# Reading a minibinder's interface, mutation by mutation

The starting design is a 63-residue minibinder set against a protein kinase domain-containing protein from Clostridium. Its three strands lie across target Y52, T80, P81 and K82, while a loop places binder L11 against target S56, F79 and F163. Binder E17, N26 and Q28 supply hydrogen bonds.

Target sequence: MNNSNSYYSYLYSLTNKEIEKKYKLLGEGISRKVYDLKNGLVLKLAKGQEGYYQNSVEYYVFSKANHKYLKYLCPILCFTPKLIIMKKARPLTKTVKDEYIDIKKIRSEKSALYDLKTLTRDFMLFYEDIISTSSWGELDHKNVLIDYGCTSEHGDLYYNWLFSFYYPFNIGASPSPPSPTPQR

Starting binder: MSREIKLFLELGWLIVEYEEDGEEKNIQAQVSPDTSEEEVLKAIPPLTPEEKEAVLEFLRKNR

This is the structural model for those sequences.
Amino acid sequence: MNNSNSYYSYLYSLTNKEIEKKYKLLGEGISRKVYDLKNGLVLKLAKGQEGYYQNSVEYYVFSKANHKYLKYLCPILCFTPKLIIMKKARPLTKTVKDEYIDIKKIRSEKSALYDLKTLTRDFMLFYEDIISTSSWGELDHKNVLIDYGCTSEHGDLYYNWLFSFYYPFNIGASPSPPSPTPQR
Amino acid sequence: MSREIKLFLELGWLIVEYEEDGEEKNIQAQVSPDTSEEEVLKAIPPLTPEEKEAVLEFLRKNR
Repeated sequence: MNNSNSYYSYLYSLTNKEIEKKYKLLGEGISRKVYDLKNGLVLKLAKGQEGYYQNSVEYYVFSKANHKYLKYLCPILCFTPKLIIMKKARPLTKTVKDEYIDIKKIRSEKSALYDLKTLTRDFMLFYEDIISTSSWGELDHKNVLIDYGCTSEHGDLYYNWLFSFYYPFNIGASPSPPSPTPQR
Repeated sequence: MSREIKLFLELGWLIVEYEEDGEEKNIQAQVSPDTSEEEVLKAIPPLTPEEKEAVLEFLRKNR
């Protein structure tokens, strides 16, 4: 029973109560609960529409980000709006007590600050959440974003519009995020 | 008396929330402009005929 499609299908067949009974709750926010699957993966369970939204934004970012930014993202292995399956990272909050990270201290790349600002802008993510210590974890001795589904005010408008239109217009094509308009 | 259902579209997924026997339940189905109404109905079998019509109307309104 090592077929990944069969395993993910099993997980998606579980009710919320079955998930809660079978797996340890690692954390809970306003929009999502995170469970330990005990195999190096976590399950992010949506708590309602905001959870569906954040799971969908995370999957969109992971799927559409330029390859050079993927090193900053905790990998998503399977997605529905209700359930994300993600690699399990060790929360950075266990070792960094400041509310916000210093990007230059947690990543070694000279371009890291520029890269994360560019990723945040291009996907209209909420930068204050991106620099929150709670949005990061250690995976394979590298610090990666484990929470990248929270959007800026402009992102809220864009993604709510995009997700409401995607069905009527062209579900077979991947939409591109709009280019940010420079604000001067 | 009909139960209340909640309907959402997220990134090409139809989501139907409902309550059955005191338990909150959820159906998720991928939809596209090429998905016929017959295909949608096959993806939501636990719903009543009235609820299925509400789903189809929701999808028509969000074309």

Each reported effect rests on a computer's assessment of a predicted complex, so neither structures nor outcomes are measured. All mutations are in the binder, and each candidate is compared with the parent sequence, the best design up to that point.

## 1. Q28W

Q: What happens when Q28, on the third strand, becomes tryptophan?

A: The candidate underperforms badly in silico. Q28 hydrogen-bonds to target T80 and the backbone of K82, and a bulky indole probably cannot reproduce that geometry. The new complex is too uncertain to show its contacts.

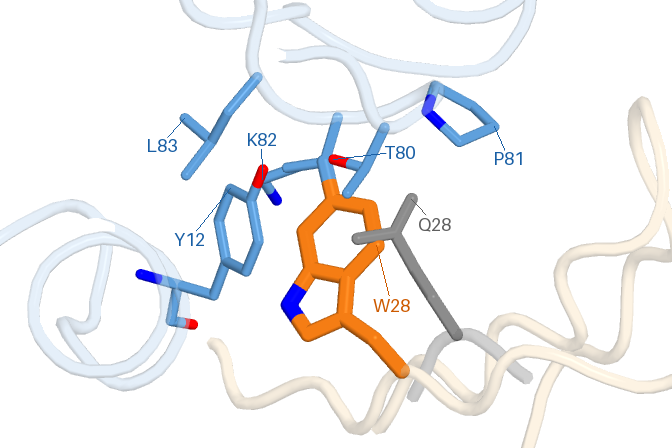
Q28W near target T80, P81 and K82, with the old side chain gray, the new one orange and target residues blue. Dashes in these pictures mark polar contacts in a single prediction; only those that persist from model to model count as bonds in the text.

## 2. F8Y, L9F, N26L

Q: How do F8Y and L9F on the first strand combine with N26L on the third?

A: Predicted affinity is much lower, and the binder cannot be placed reliably. In the parent, F8 touches target Q49 and Y52, L9 meets Y167, and N26 hydrogen-bonds to Y52. Leucine cannot make that bond, though any of the mutations could be responsible.

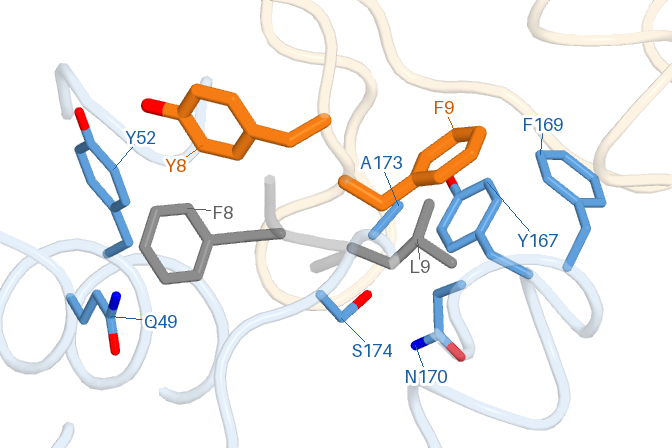
L9F and F8Y with target Q49, Y52 and Y167.

## 3. L11Q

Q: What does glutamine do in place of L11, in the loop after the first strand?

A: It sharply lowers predicted affinity. Leucine nestles against target S56, F79 and F163, a largely aromatic patch that likely offers a polar amide too little. No trustworthy binding position emerges.

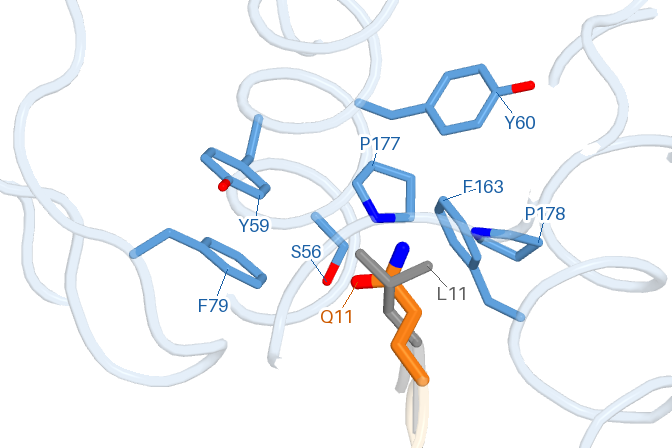
L11Q with target S56, F79 and F163.

## 4. Q28F

Q: How does phenylalanine fare at position 28?

A: This candidate underperforms in silico, though less severely than Q28W. Its placement is unresolved, but a phenyl ring cannot replace glutamine's hydrogen bonds to target T80 and K82, which plausibly explains the loss.

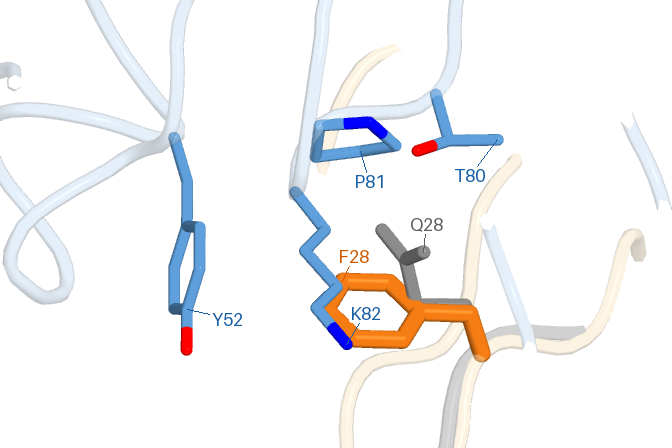
Q28F with target T80, P81 and K82.

## 5. Q28G, R63Q

Q: What follows from Q28G together with R63Q at the C-terminus?

A: Predicted affinity falls steeply, with no dependable model of the complex. R63 only grazes target Y167, P168 and F169, so removing the hydrogen-bonding side chain at 28 is the likelier cause. If so, avoiding bulk there is not enough.

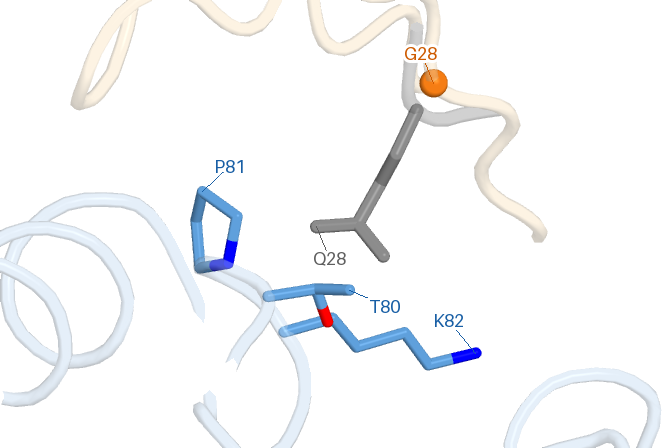
Q28G laid onto the parent's pose, beside target T80, P81 and K82.

## 6. V31S

Q: What is the effect of serine at V31, in the loop after the third strand?

A: Predicted affinity is lower. Valine rests against target Y167, and the smaller, polar serine probably gives up that hydrophobic contact, although the prediction is too unsure to confirm it.

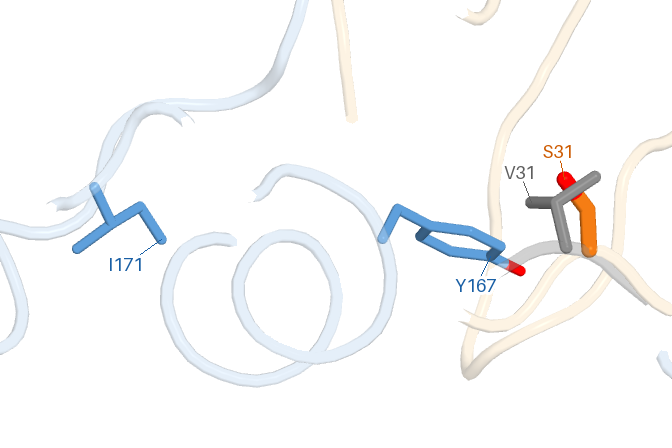
V31S with target Y167 and I171.

## 7. G12V, N62M

Q: How does the binder respond to G12V in the first hairpin's loop and N62M in the second helix?

A: It underperforms by a wide margin in silico and has no convincing placement. G12 merely brushes target Y166, as N62 does S164 and Y167, so contacts explain little. Valine may strain a turn that suits glycine.

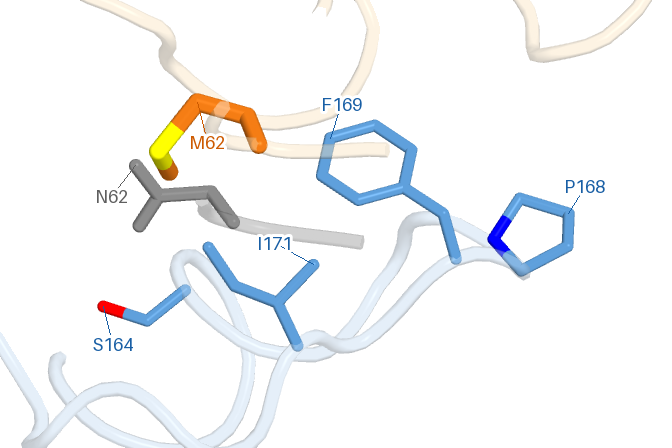
N62M with target S164, P168 and F169.

## 8. I15V, Q28E

Q: What comes of I15V on the second strand paired with Q28E?

A: The pair outperforms the parent sequence in silico, and both mutations are carried forward. V15 still touches target Y52 and P81. E28 keeps both of glutamine's hydrogen bonds and sits snugly against target T80, while binder L11 now reaches target Y60. The negative charge may suit target K82, but neither mutation is tested alone.

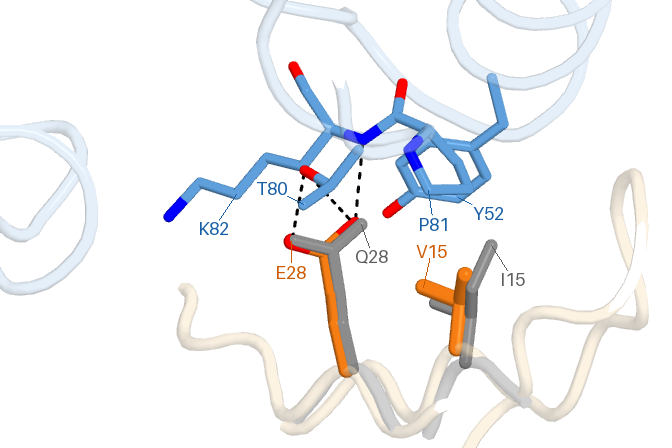
Q28E and I15V with target Y52, T80, P81 and K82.

## 9. E10Y

Q: What if E10, on the first strand, becomes tyrosine?

A: Predicted affinity is higher, and Y10 joins the parent sequence. Glutamate touches only target Y52 and P81. Tyrosine keeps those, adds Y53, S56 and F163, and hydrogen-bonds to Q49. Its ring appears to fill an aromatic-lined hollow while its hydroxyl finds a polar partner.

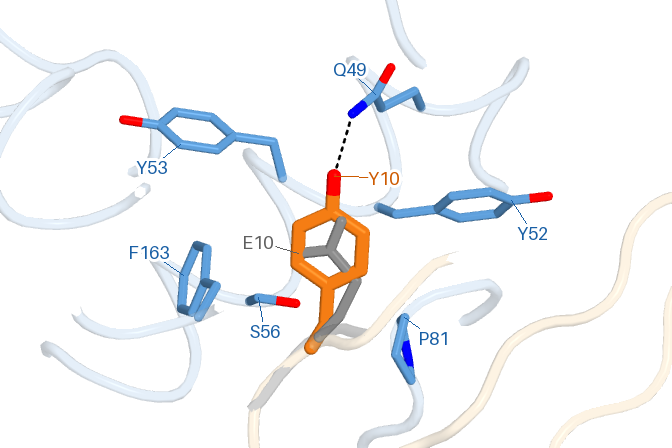
E10Y with target Q49, Y52, Y53, S56, P81 and F163.

## 10. E23R

Q: What does reversing the charge on the third strand with E23R do?

A: Predicted affinity is essentially unchanged, so the parent stays. E23 hydrogen-bonds to target T15 and touches K17, whereas arginine loses the bond and brings a positive charge near that lysine. These contacts seem to contribute little.

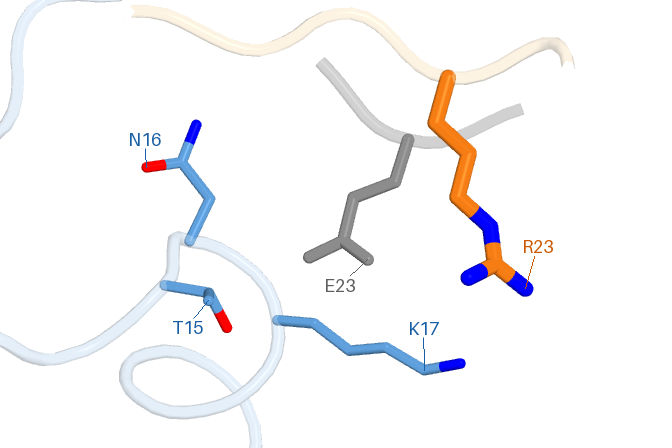
E23R with target T15, N16 and K17.

## 11. Y10P, E28Y, V31M

Q: How do Y10P, E28Y and V31M behave together?

A: They underperform heavily in silico, leaving the binder's position in doubt. Proline removes the ring that contacts target Y52, Y53 and F163, and may distort the strand. Tyrosine displaces the carboxylate bonded to target T80 and K82, and methionine replaces a valine now resting on target Y166. The blame cannot be divided.

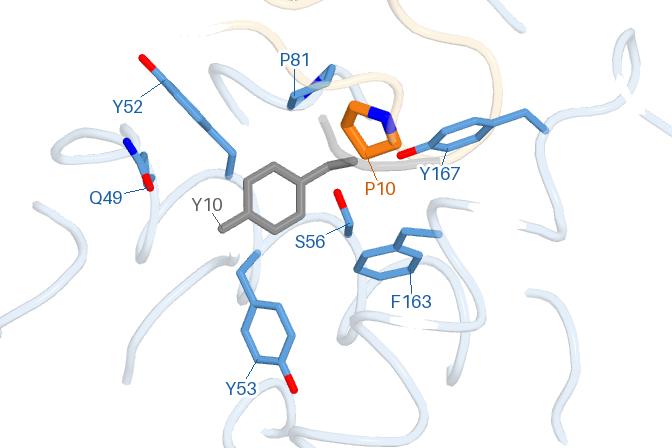
Y10P with target Q49, Y52, Y53, P81 and F163.

## 12. L9F, L11H, S32I

Q: What results from L9F plus the loop mutations L11H and S32I?

A: Predicted affinity is far lower. F9 keeps leucine's contact with target Y166, but H11 holds only F163, losing S56 and F79. Position 32 trades target P168 for a faint touch on Y166, and binder Y10 loses target S56. A more polar residue at 11 may loosen the whole patch.

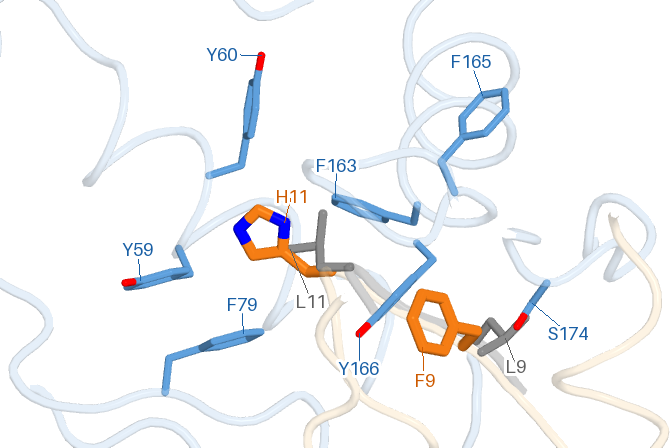
L11H and L9F with target F79, F163 and Y166.

## 13. Y10F, L11I, E23D

Q: What about three conservative mutations, Y10F, L11I and E23D?

A: Together they underperform in silico. F10 keeps the ring contacts but lacks the hydrogen bond to target Q49, and I11 exchanges target F79 for F169. D23 swaps the bond to target T15 for a salt bridge with K17. The missing hydroxyl or the altered branching could account for the decline.

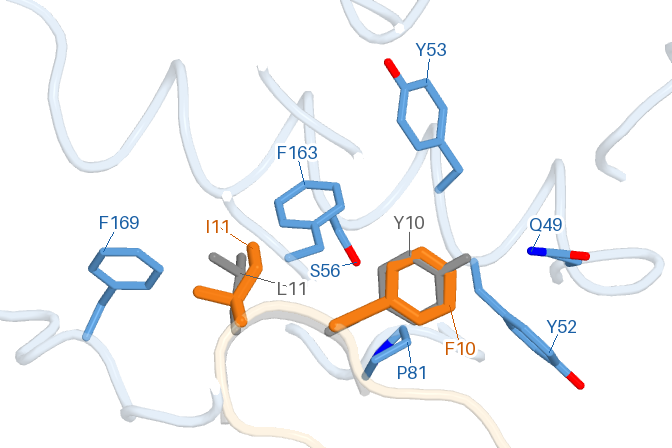
Y10F and L11I with target Q49, Y52, F163 and F169.

## 14. E17D, Q30E, N62R

Q: How do E17D on the second strand, Q30E on the third and N62R in the second helix fare?

A: This candidate outperforms in silico and becomes the parent sequence. D17 retains the hydrogen bond to target Y52, position 30 still has no lasting target contact, and R62, like asparagine, only skims target S164 and Y166. These contacts do not explain the gain.

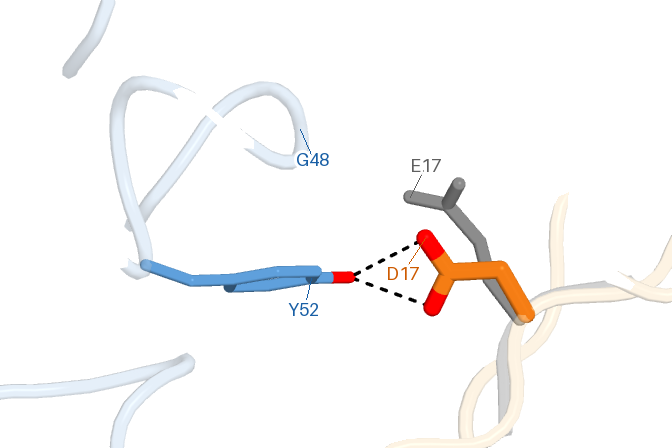
E17D with target G48 and Y52.

## 15. Y10D, E28Q

Q: What happens with Y10D and a return to glutamine through E28Q?

A: A large drop in predicted affinity follows. Q28 makes the same contacts as glutamate, but D10 keeps only target P81, which points to the vacated aromatic hollow as the likely cause. New hydrogen bonds from binder E23 to target T15 and from binder L59's backbone to target Y166 do not compensate.

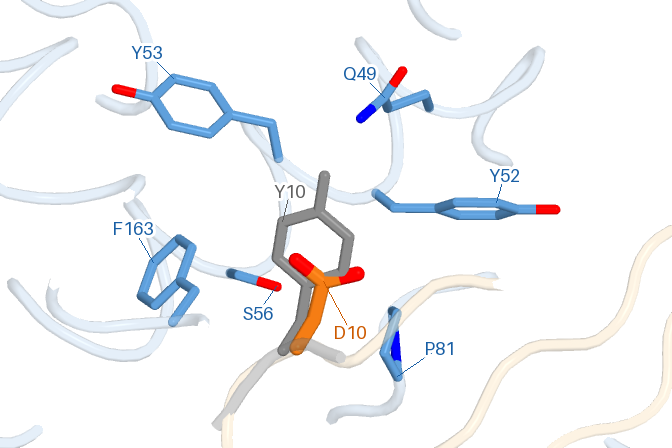
Y10D with target Q49, Y52, Y53, P81 and F163.

## 16. L11W

Q: How does tryptophan compare with leucine at position 11?

A: It underperforms in silico. Leucine in this parent touches target S56, Y60, F79, F163 and F169. Tryptophan gains L162 but loses S56 and F79, suggesting that it is too large to settle in the same place. Shape seems to matter alongside hydrophobicity.

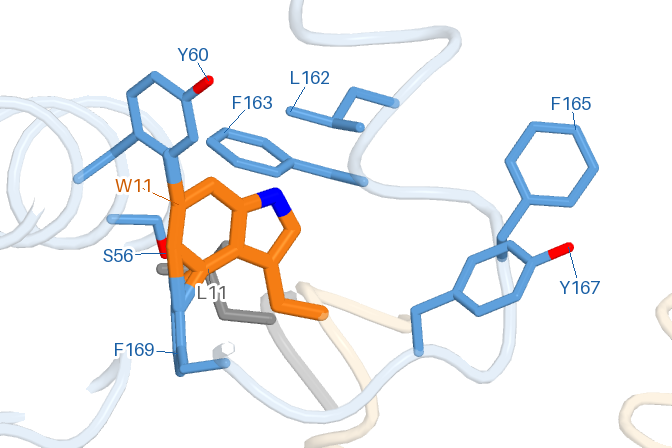
L11W with target S56, Y60, L162, F163 and F169.

## 17. D17E, E23A, L59W

Q: What do D17E, E23A and the second-helix mutation L59W do together?

A: Predicted affinity is lower. E17 still hydrogen-bonds to target Y52, while A23 lets go of target K17. W59 loses leucine's contact with target Y166, as does the unchanged binder R63. Since E23R makes little difference, the loss around Y166 is a more plausible cause, though side-chain length at 17 may also matter.

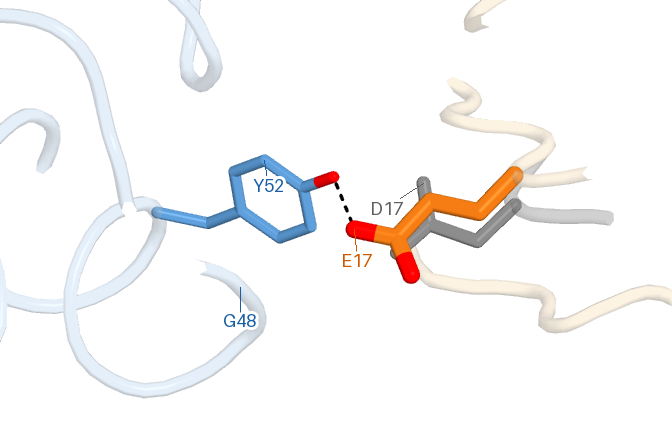
D17E with target G48 and Y52.

## 18. L9E, Y10R

Q: What is the effect of two charges on the first strand, L9E and Y10R?

A: The candidate underperforms markedly in silico. E9 still touches target Y166, but R10 keeps only S56, P81 and F163, losing Q49, Y52 and Y53. Binder L59 also leaves target Y166, and new hydrogen bonds from binder R62 to the backbone of target F163 and S164 do not make up the difference. Charges probably suit these aromatic surfaces poorly.

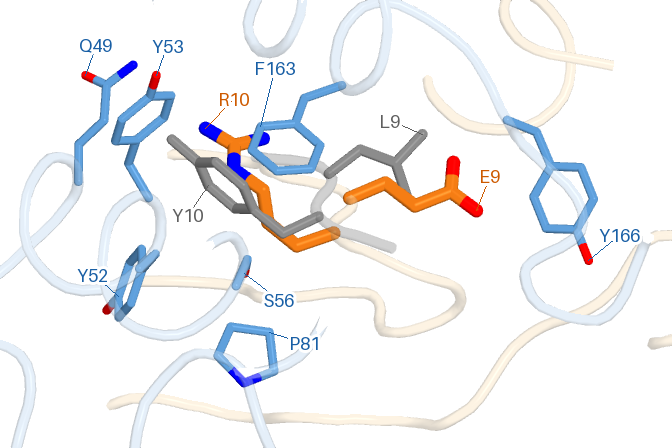
Y10R and L9E with target Q49, Y52, Y53, F163 and Y166.

## What this target wants

The best design is candidate 14, carrying E10Y, I15V, E17D, Q28E, Q30E and N62R. Its predicted affinity is much higher than the starting design's, and its interface is modelled with confidence.

Final binder: MSREIKLFLYLGWLVVDYEEDGEEKNIEAEVSPDTSEEEVLKAIPPLTPEEKEAVLEFLRKRR

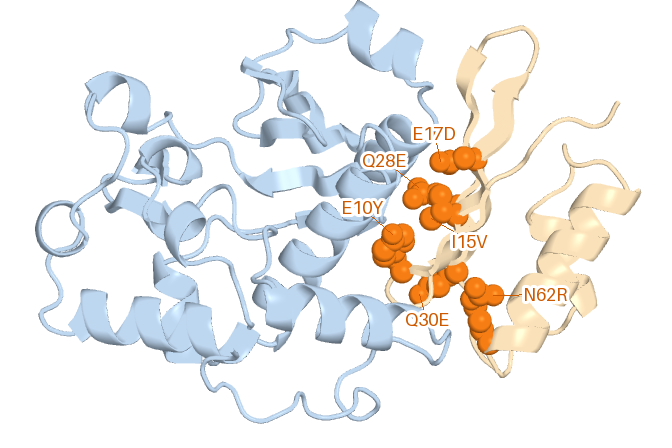
The final complex, with the target pale blue, the binder pale orange and side chains that differ from the start as orange spheres.

The predictions favor an interface centered on binder positions 10, 11 and 28. Position 10 does best with tyrosine, its ring among target Y52, Y53, P81 and F163 and its hydroxyl bonded to Q49. Position 11 favors leucine against target S56, Y60, F79 and F163. Position 28 favors glutamate or glutamine, able to hydrogen-bond to target T80 and the K82 backbone.

Around this center, binder D17 and N26 hydrogen-bond to target Y52, and binder F8, W13 and V15 cover the surface around target Y52 and P81. Binder L9, V31 and L59 give target Y166 nonpolar partners, while position 23 tolerates a charge reversal.

The predictions argue against aromatic rings at 28, glutamine or tryptophan at 11, and serine at 31. Charges or proline at 10 and glycine at 28 also look unfavorable, though they appear only alongside other mutations.